The nanobody covers a largely helical surface of a post-transcriptional regulator from Bacillaceae, where acidic side chains lie among hydrophobic patches, together with part of the target's N-terminal loop. All structures and outcomes here come from computation, and none reflects a measured affinity.

Target sequence: MEKQHPYQRYFIKVKPVLRNKVEELRLLGLGDVNENEVWECLVTKKWKKPDVDIHIHEIVQDILTLSNSQYMTYKTIEAYKAPNLFKELSSEDLNQLLKD

Starting nanobody (VHH): QVQLQESGGGLVQPGGSLRLSCAASGFIFDNSYMNWVRQAPGEGREWVSSINVFSGNKYYADSVKGRFTIARDNVKNTLYLLMDSLKSDDTAVYYCARLSIDYETDKAEVVSWGQGTQVTVSS

Predicted starting complex, target first:
Amino acid sequence: MEKQHPYQRYFIKVKPVLRNKVEELRLLGLGDVNENEVWECLVTKKWKKPDVDIHIHEIVQDILTLSNSQYMTYKTIEAYKAPNLFKELSSEDLNQLLKD
Amino acid sequence: QVQLQESGGGLVQPGGSLRLSCAASGFIFDNSYMNWVRQAPGEGREWVSSINVFSGNKYYADSVKGRFTIARDNVKNTLYLLMDSLKSDDTAVYYCARLSIDYETDKAEVVSWGQGTQVTVSS
Repeated sequence: MEKQHPYQRYFIKVKPVLRNKVEELRLLGLGDVNENEVWECLVTKKWKKPDVDIHIHEIVQDILTLSNSQYMTYKTIEAYKAPNLFKELSSEDLNQLLKD
Repeated sequence: QVQLQESGGGLVQPGGSLRLSCAASGFIFDNSYMNWVRQAPGEGREWVSSINVFSGNKYYADSVKGRFTIARDNVKNTLYLLMDSLKSDDTAVYYCARLSIDYETDKAEVVSWGQGTQVTVSS
């Protein structure tokens, strides 16, 4: 059973800060960015080991200090996950699906 | 239990359109990385499209870019593939698949597959 990230309880509260980061990334030419994407980038790049004693100002600071390179690395990894995985699956995995 | 059920396939003429659906249950759809994968007769599997359901980020194989649109409905827990300008090369069984991603290692694996729905593009 999947669990939500421990910081998710702050998501609504920090939405204005996420919006500011989105506008920053758009102004820098990084494409079509949204608030949920910035949040997921932070979850995958900065918050892998969340602090049980986290304060909201620390989350705000992490949003504001997210770098262009961290964001672009996240986008690149996400774009290649599925294509790379499905290229590596063997014909026997497909045969198992077809026989079911 | 996790279930993925595809529907909406069929026979269409070249240039036609179809909408595929994948009804999902048994997991948190809103946190999922969902995919469409197809297999033509005698061929290996070909990745078609992906969506991160939470962020809305969408990804397409070059062979379908501009013609196919992936979408989701979080109320109905349903993944869609809107296919326009269909060609005979699009003939395949289409599967939806869910990926699980290990944040520490960035490794991914398929954790659920649907049964597939046949799409046939023929005059």

Numbering runs sequentially along each chain and follows no antibody scheme. In the starting binder's CDR2, F54 lies against target F11, N36, W39 and E40, while S55 and N57 meet target E37. In CDR3, R98 forms a salt bridge with target E2, and L99 rests on target L85 and F86. The binder's framework residue W47 covers target P83 and F86.

Trial 1 makes the binder edits S55N and L99F. S55 touches target E37 and has a backbone hydrogen bond to target N34, while L99 contacts target L85 and F86. The variant is predicted to bind far worse than the start, and it cannot be placed reliably on the target. Both side chains grow, so crowding at either site is plausible.

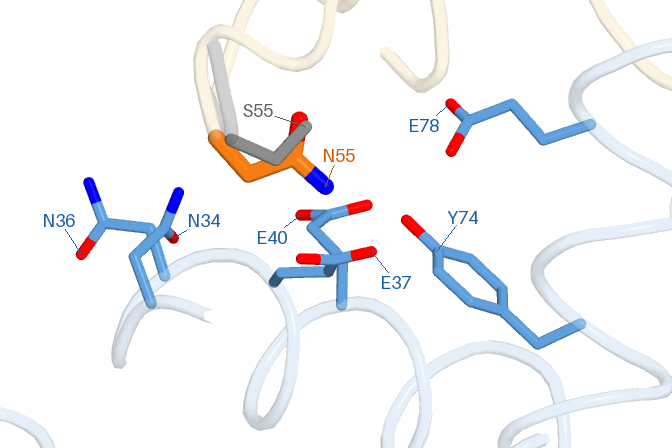
Binder edit S55N, overlaid on the earlier pose, with the old side chain gray, the new one orange and target residues, including N34, E37 and E40, blue. These views use one predicted model apiece and draw its polar contacts as dashes; only those that persist from model to model count as bonds in the text.

Trial 2 combines F29S in CDR1 with I101D in CDR3, replacing residues that have no consistent target contact. The modelled interface deteriorates sharply, leaving no dependable pose. The contacts do not explain this, though either hydrophobic residue might support the shape of its loop.

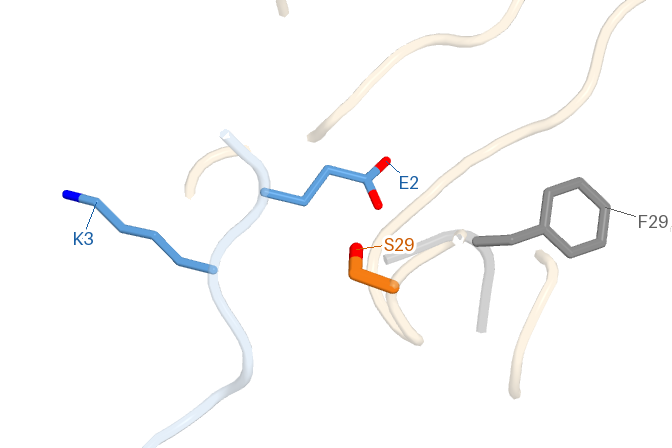
Binder edit F29S, with target E2 and K3.

Trial 3 introduces N35Y and S55T. N35 in CDR1 only grazes target F86, and S55 meets target N34 and E37. This variant outperforms the start in silico and becomes the best design so far, so both edits carry forward. Y35 lies against target F86 and hydrogen-bonds to the backbone of target A82. T55 keeps the serine's contacts and also reaches target E40. Elsewhere, binder Y33 gains target L85 and binder D102 pairs with target K3, while binder L99 loses target F86. The aromatic ring and the extra methyl may both fill space, but their contributions cannot be separated.

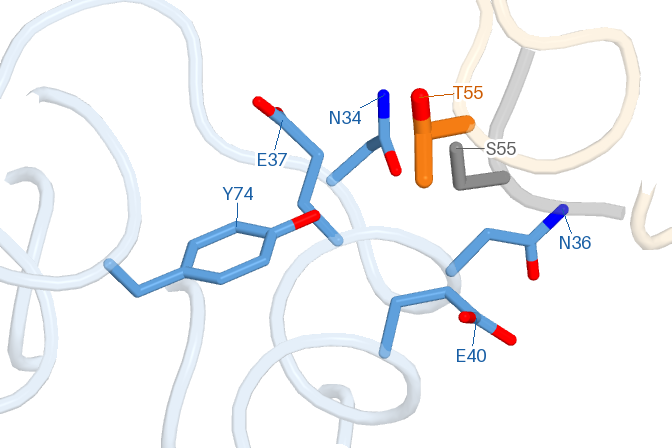
Binder edit S55T, with target N34, E37 and E40.

Trial 4 applies S50N and D106F. S50 in CDR2 brushes target A82, and D106 in CDR3 forms salt bridges with target K48 and K81. The pair is predicted to diminish binding greatly, and no convincing complex emerges. Phenylalanine cannot balance the lysines' charge, which is a likely cost, although the larger residue at 50 may also interfere.

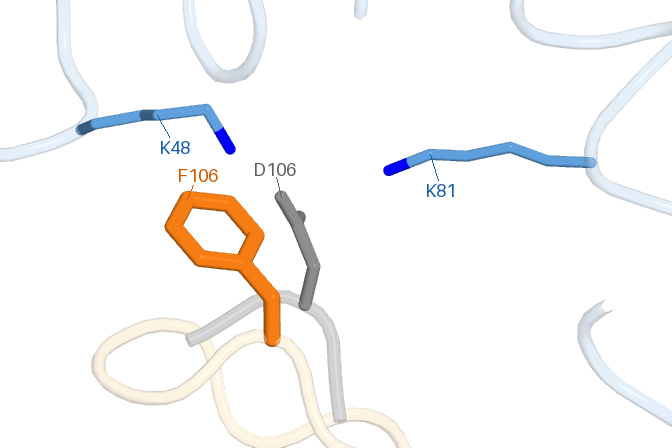
Binder edit D106F, overlaid on the earlier pose, with target K48 and K81.

In trial 5, the edits are F54S and S100I. F54 spreads its ring across target F11, N36, W39 and E40, while S100 in CDR3 touches target E2. The variant underperforms the best design so far in silico. S54 retains the backbone hydrogen bond to target N36 and hydrogen-bonds to target E40, but no longer reaches the aromatic pair. I100 scarcely meets target E2. Lost ring packing probably outweighs the new contacts of binder Y103 with target V43 and binder W113 with target F86.

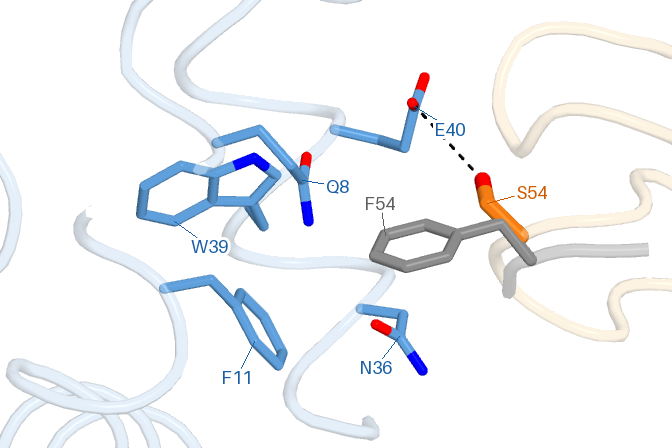
Binder edit F54S, with target F11, N36, W39 and E40.

Trial 6 replaces two tyrosines through Y33N and Y103S. Y33 in CDR1 hydrogen-bonds to target E78 and leans on target L85, while Y103 in CDR3 nestles among target K3, H5, P6 and P50. The result is predicted to bind much worse, and its placement is uncertain. Small polar side chains can still form hydrogen bonds, but presumably lack the reach and broad surface of these rings.

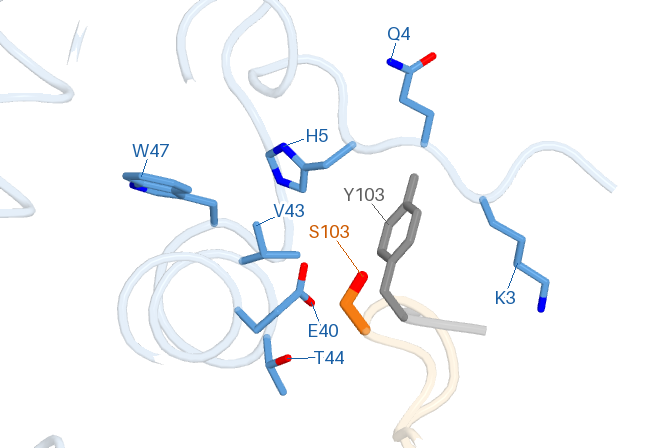
Binder edit Y103S, with target K3, H5, V43 and W47.

Trial 7 pairs R98K with D106I. Both old residues form salt bridges, R98 with target E2 and D106 with target K48 and K81. The modelled interface deteriorates severely, with no trustworthy arrangement of the chains. Lysine preserves a charge whereas isoleucine removes one, so D106I is the stronger suspect, though arginine's longer reach may matter too.

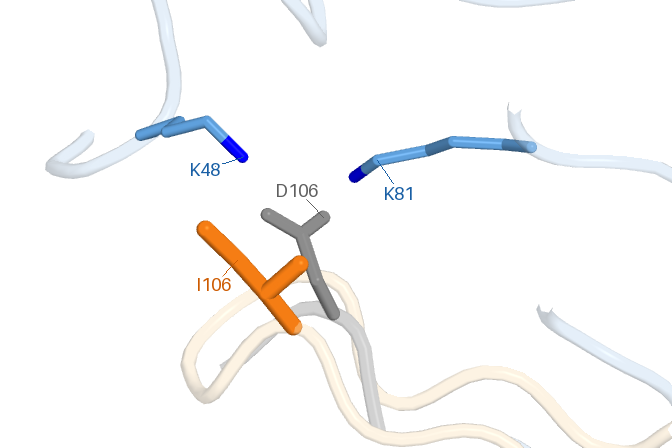
Binder edit D106I, overlaid on the earlier pose, with target K48 and K81.

Trial 8 makes S100K and E109T in CDR3. S100 contacts target E2, and E109 just reaches target M1. Predicted binding is essentially unchanged, and neither edit is kept. K100 rests against target E2 without forming a salt bridge, and T109 grazes target L89. Both positions appear peripheral enough to accept these side chains.

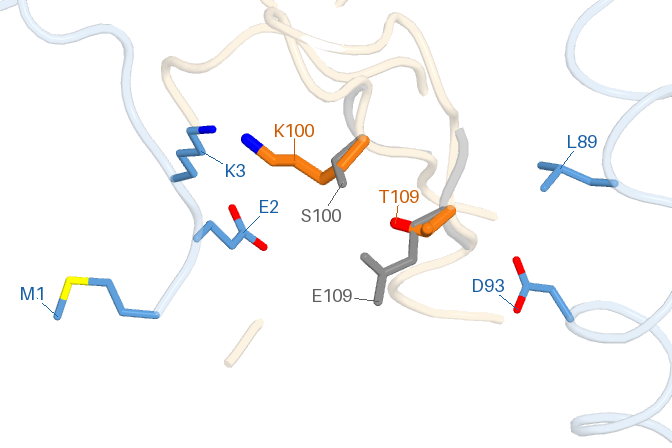
Binder edits S100K and E109T, with target M1, E2 and L89.

Trial 9 brings together L99T and E104N. In the best design so far, L99 sits against target L89 and E104 forms a salt bridge with target K3. The edits are predicted to diminish binding. T99 hardly reaches target L89, and N104 has no lasting partner. Also lost are the salt bridge from binder D102 to target K3 and the packing of binder Y59 and S100 against target E78 and E2, respectively. Reduced charge pairing and a smaller hydrophobic contact may together loosen CDR3.

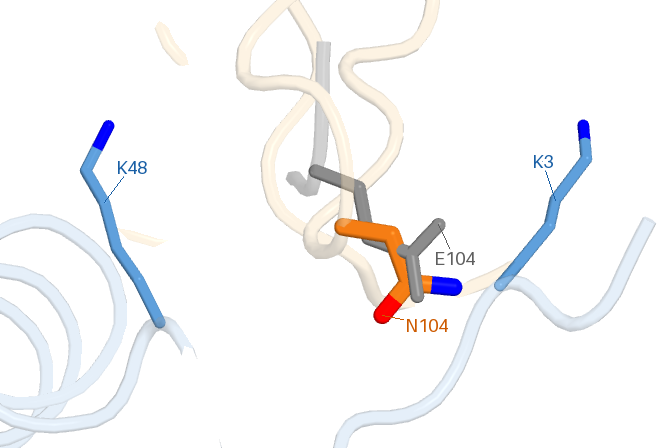
Binder edit E104N, with target K3 and K48.

Trial 10 introduces N57Y and A108K. N57 touches and hydrogen-bonds to target E37, while A108 in CDR3 brushes target L85. The modelled interface improves greatly, and both edits join N35Y and S55T in the new best design so far. Y57 trades target E37 for packing against target A79. K108 lies along target L89 and forms a salt bridge with target D93, which suits lysine's hydrocarbon stem and charged tip. Binder Y33 gains packing with target E78 and K81, and binder N52 gains a hydrogen bond to target E78, although binder D102 loses its salt bridge to target K3. Broader coverage of the target's C-terminal region probably explains the gain, which cannot be assigned to either edit alone.

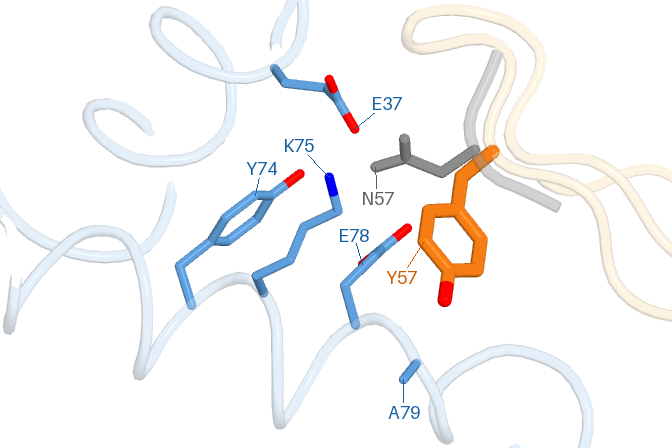
Binder edit N57Y, with target E37, Y74, E78 and A79.

Trial 11 applies T55S and E109N. T55 contacts target E37 and E40 and has the backbone hydrogen bond to target N34, while E109 skims target M1 and E2. The variant underperforms by a wide margin in silico and has no well-defined pose. Losing the threonine methyl may cost packing. However, the start has serine at 55 and trial 8 tolerates a change at 109, so the contacts do not account for an effect this large.

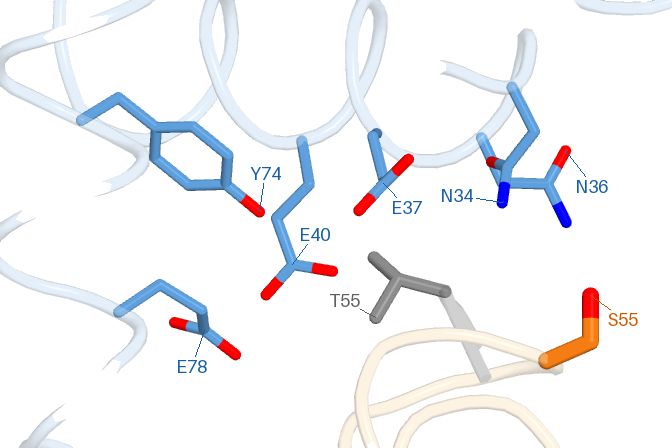
Binder edit T55S, overlaid on the earlier pose, with target N34, E37 and E40.

Trial 12 installs two valines, Y35V and N52V. Y35 contacts target A82 and F86 and hydrogen-bonds to the former's backbone, while N52 in CDR2 hydrogen-bonds to target E78. This design is predicted to bind far worse, with no reliable position on the target. Valine's short, nonpolar side chain can make neither hydrogen bond, so either edit could be responsible.

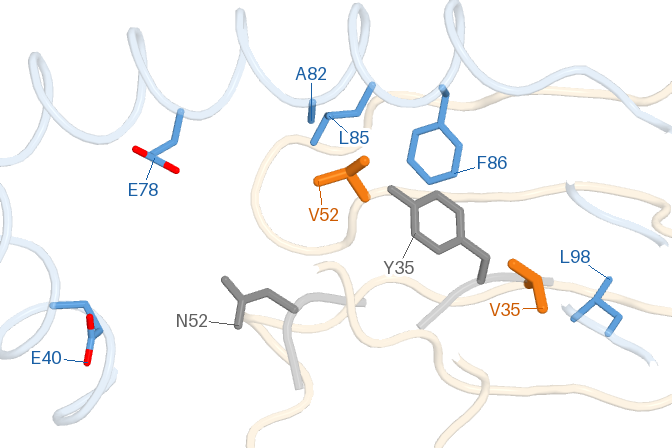
Binder edits Y35V and N52V, with target E78, A82 and F86.

In trial 13, S100K accompanies D106N. S100 now only grazes target E2, and D106 forms a salt bridge with target K48. The modelled interface deteriorates steeply, and the pose is unresolved. Since S100K is tolerated in trial 8, albeit in a different background, D106N is the likelier cause. Asparagine is close to aspartate in size, which suggests that the charge is what matters.

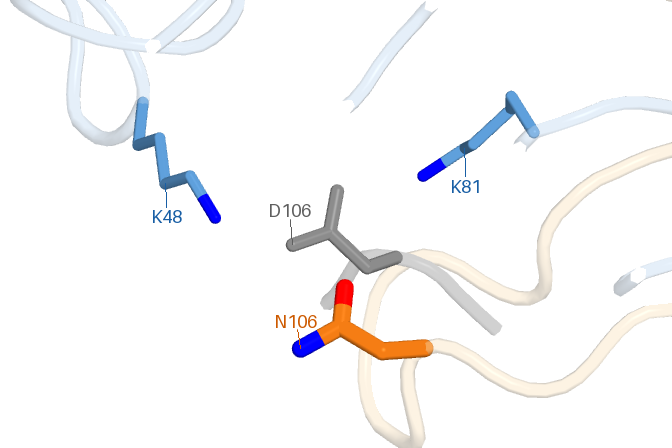
Binder edit D106N, overlaid on the earlier pose, with target K48 and K81.

Trial 14 combines I28Y and Y103L. I28 in CDR1 has no persistent target contact, whereas Y103 meets target K3, H5, P6, V43 and P50. Together the edits are predicted to diminish binding drastically, leaving no credible pose. As in trial 6, losing the flat ring among the target's histidine and prolines is a plausible reason, though an effect of Y28 on CDR1 cannot be excluded.

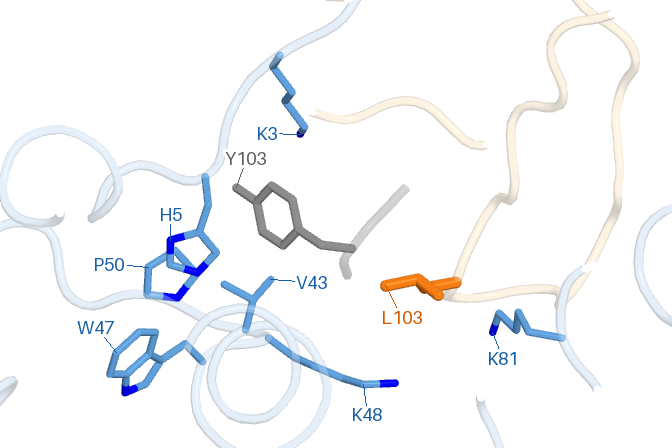
Binder edit Y103L, overlaid on the earlier pose, with target K3, H5, V43 and P50.

Trial 15 makes Y35W and T55V. Y35 engages target A82 and F86, and T55 sits by target N34, E37 and E40. In silico the variant underperforms heavily and cannot be placed with confidence. Tryptophan is bulkier than tyrosine and lacks its hydroxyl, while valine keeps threonine's shape but removes a polar group beside two glutamates. Either change might spoil the fit.

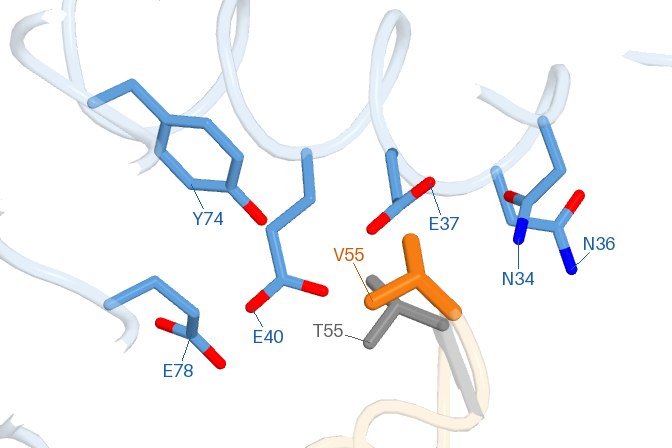
Binder edit T55V, overlaid on the earlier pose, with target N34, E37 and E40.

Trial 16 introduces Y59H and V111L. Y59 in CDR2 lies across target E78, A79, A82 and P83, hydrogen-bonding to both the backbone and side chain of that glutamate. V111 in CDR3 touches target D93. The variant is predicted to bind much worse. H59 hydrogen-bonds to the backbone of target E78 and A79 but packs only against target P83, while L111 shifts to target L89 and L97. The smaller ring's reduced coverage is a likely cost, and the shift at 111 may add to it.

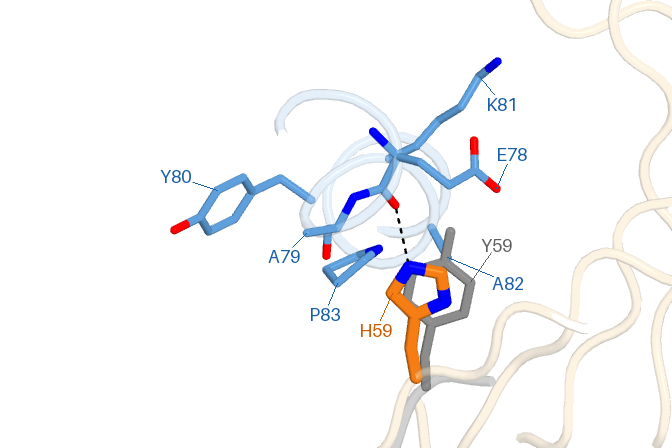
Binder edit Y59H, with target E78, A79, A82 and P83.

Trial 17 pairs I28N with Y59K. I28 has no regular partner on the target, and Y59 covers target E78, A79, A82 and P83. The modelled interface deteriorates greatly, and no clear pose remains. Although lysine could in principle pair with target E78, a flexible chain probably substitutes poorly for the tyrosine ring. Both variants edited at 28 also fare badly, so that position may contribute.

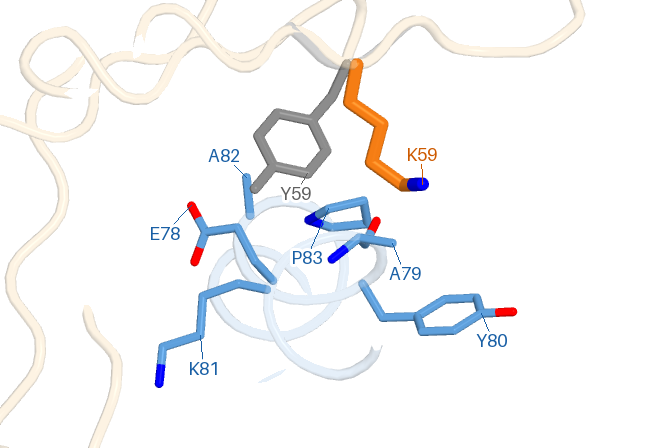
Binder edit Y59K, overlaid on the earlier pose, with target E78, A79, A82 and P83.

The best design overall is that of trial 10, carrying N35Y, S55T, N57Y and A108K. It is predicted to bind far better than the start, and its interface is modelled with confidence.

Final sequence: QVQLQESGGGLVQPGGSLRLSCAASGFIFDNSYMYWVRQAPGEGREWVSSINVFTGYKYYADSVKGRFTIARDNVKNTLYLLMDSLKSDDTAVYYCARLSIDYETDKKEVVSWGQGTQVTVSS

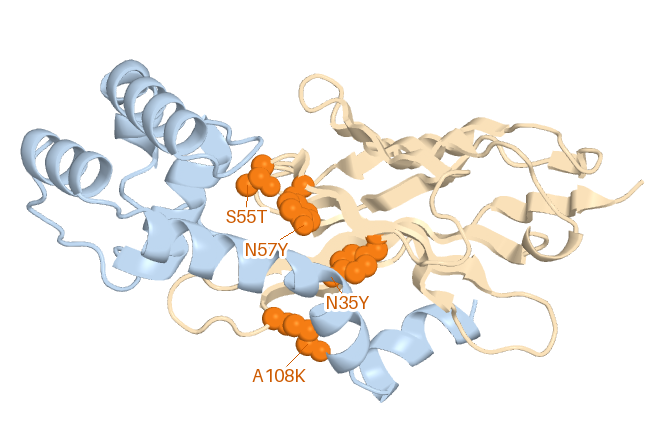
The whole final complex, with the target pale blue, the binder pale orange and the side chains that differ from the start as orange spheres.

The predictions favor a binder that covers the target's helical stretch from E78 to F86 with aromatic rings. Tyrosines at binder positions 33, 35, 57 and 59 supply the packing, with hydrogen bonds from Y33, Y35, Y59 and N52. Two other patches also favor rings: binder F54 against target F11 and W39, and binder Y103 against target H5, P6 and P50. Beside target E37 and E40, the preferred designs carry a small, polar threonine at binder position 55.

In CDR3, the models favor complementary charges, with binder R98 facing target E2, an acid at 106 facing target K48, and lysine at 108 reaching past target L89 to D93. Leucine at 99 and an acid at 104 also seem worth retaining. The binder's framework adds contacts that no trial tests, with V37 and W47 on target F86, and R45, Y95 and W113 around target L97.

The changes to avoid, on these predictions, are shrinking the contacting aromatics, neutralizing binder position 106, and assuming that a similar side chain or a residue outside the interface makes a safe edit. Because every trial changes two residues, each preference for a single position remains an inference.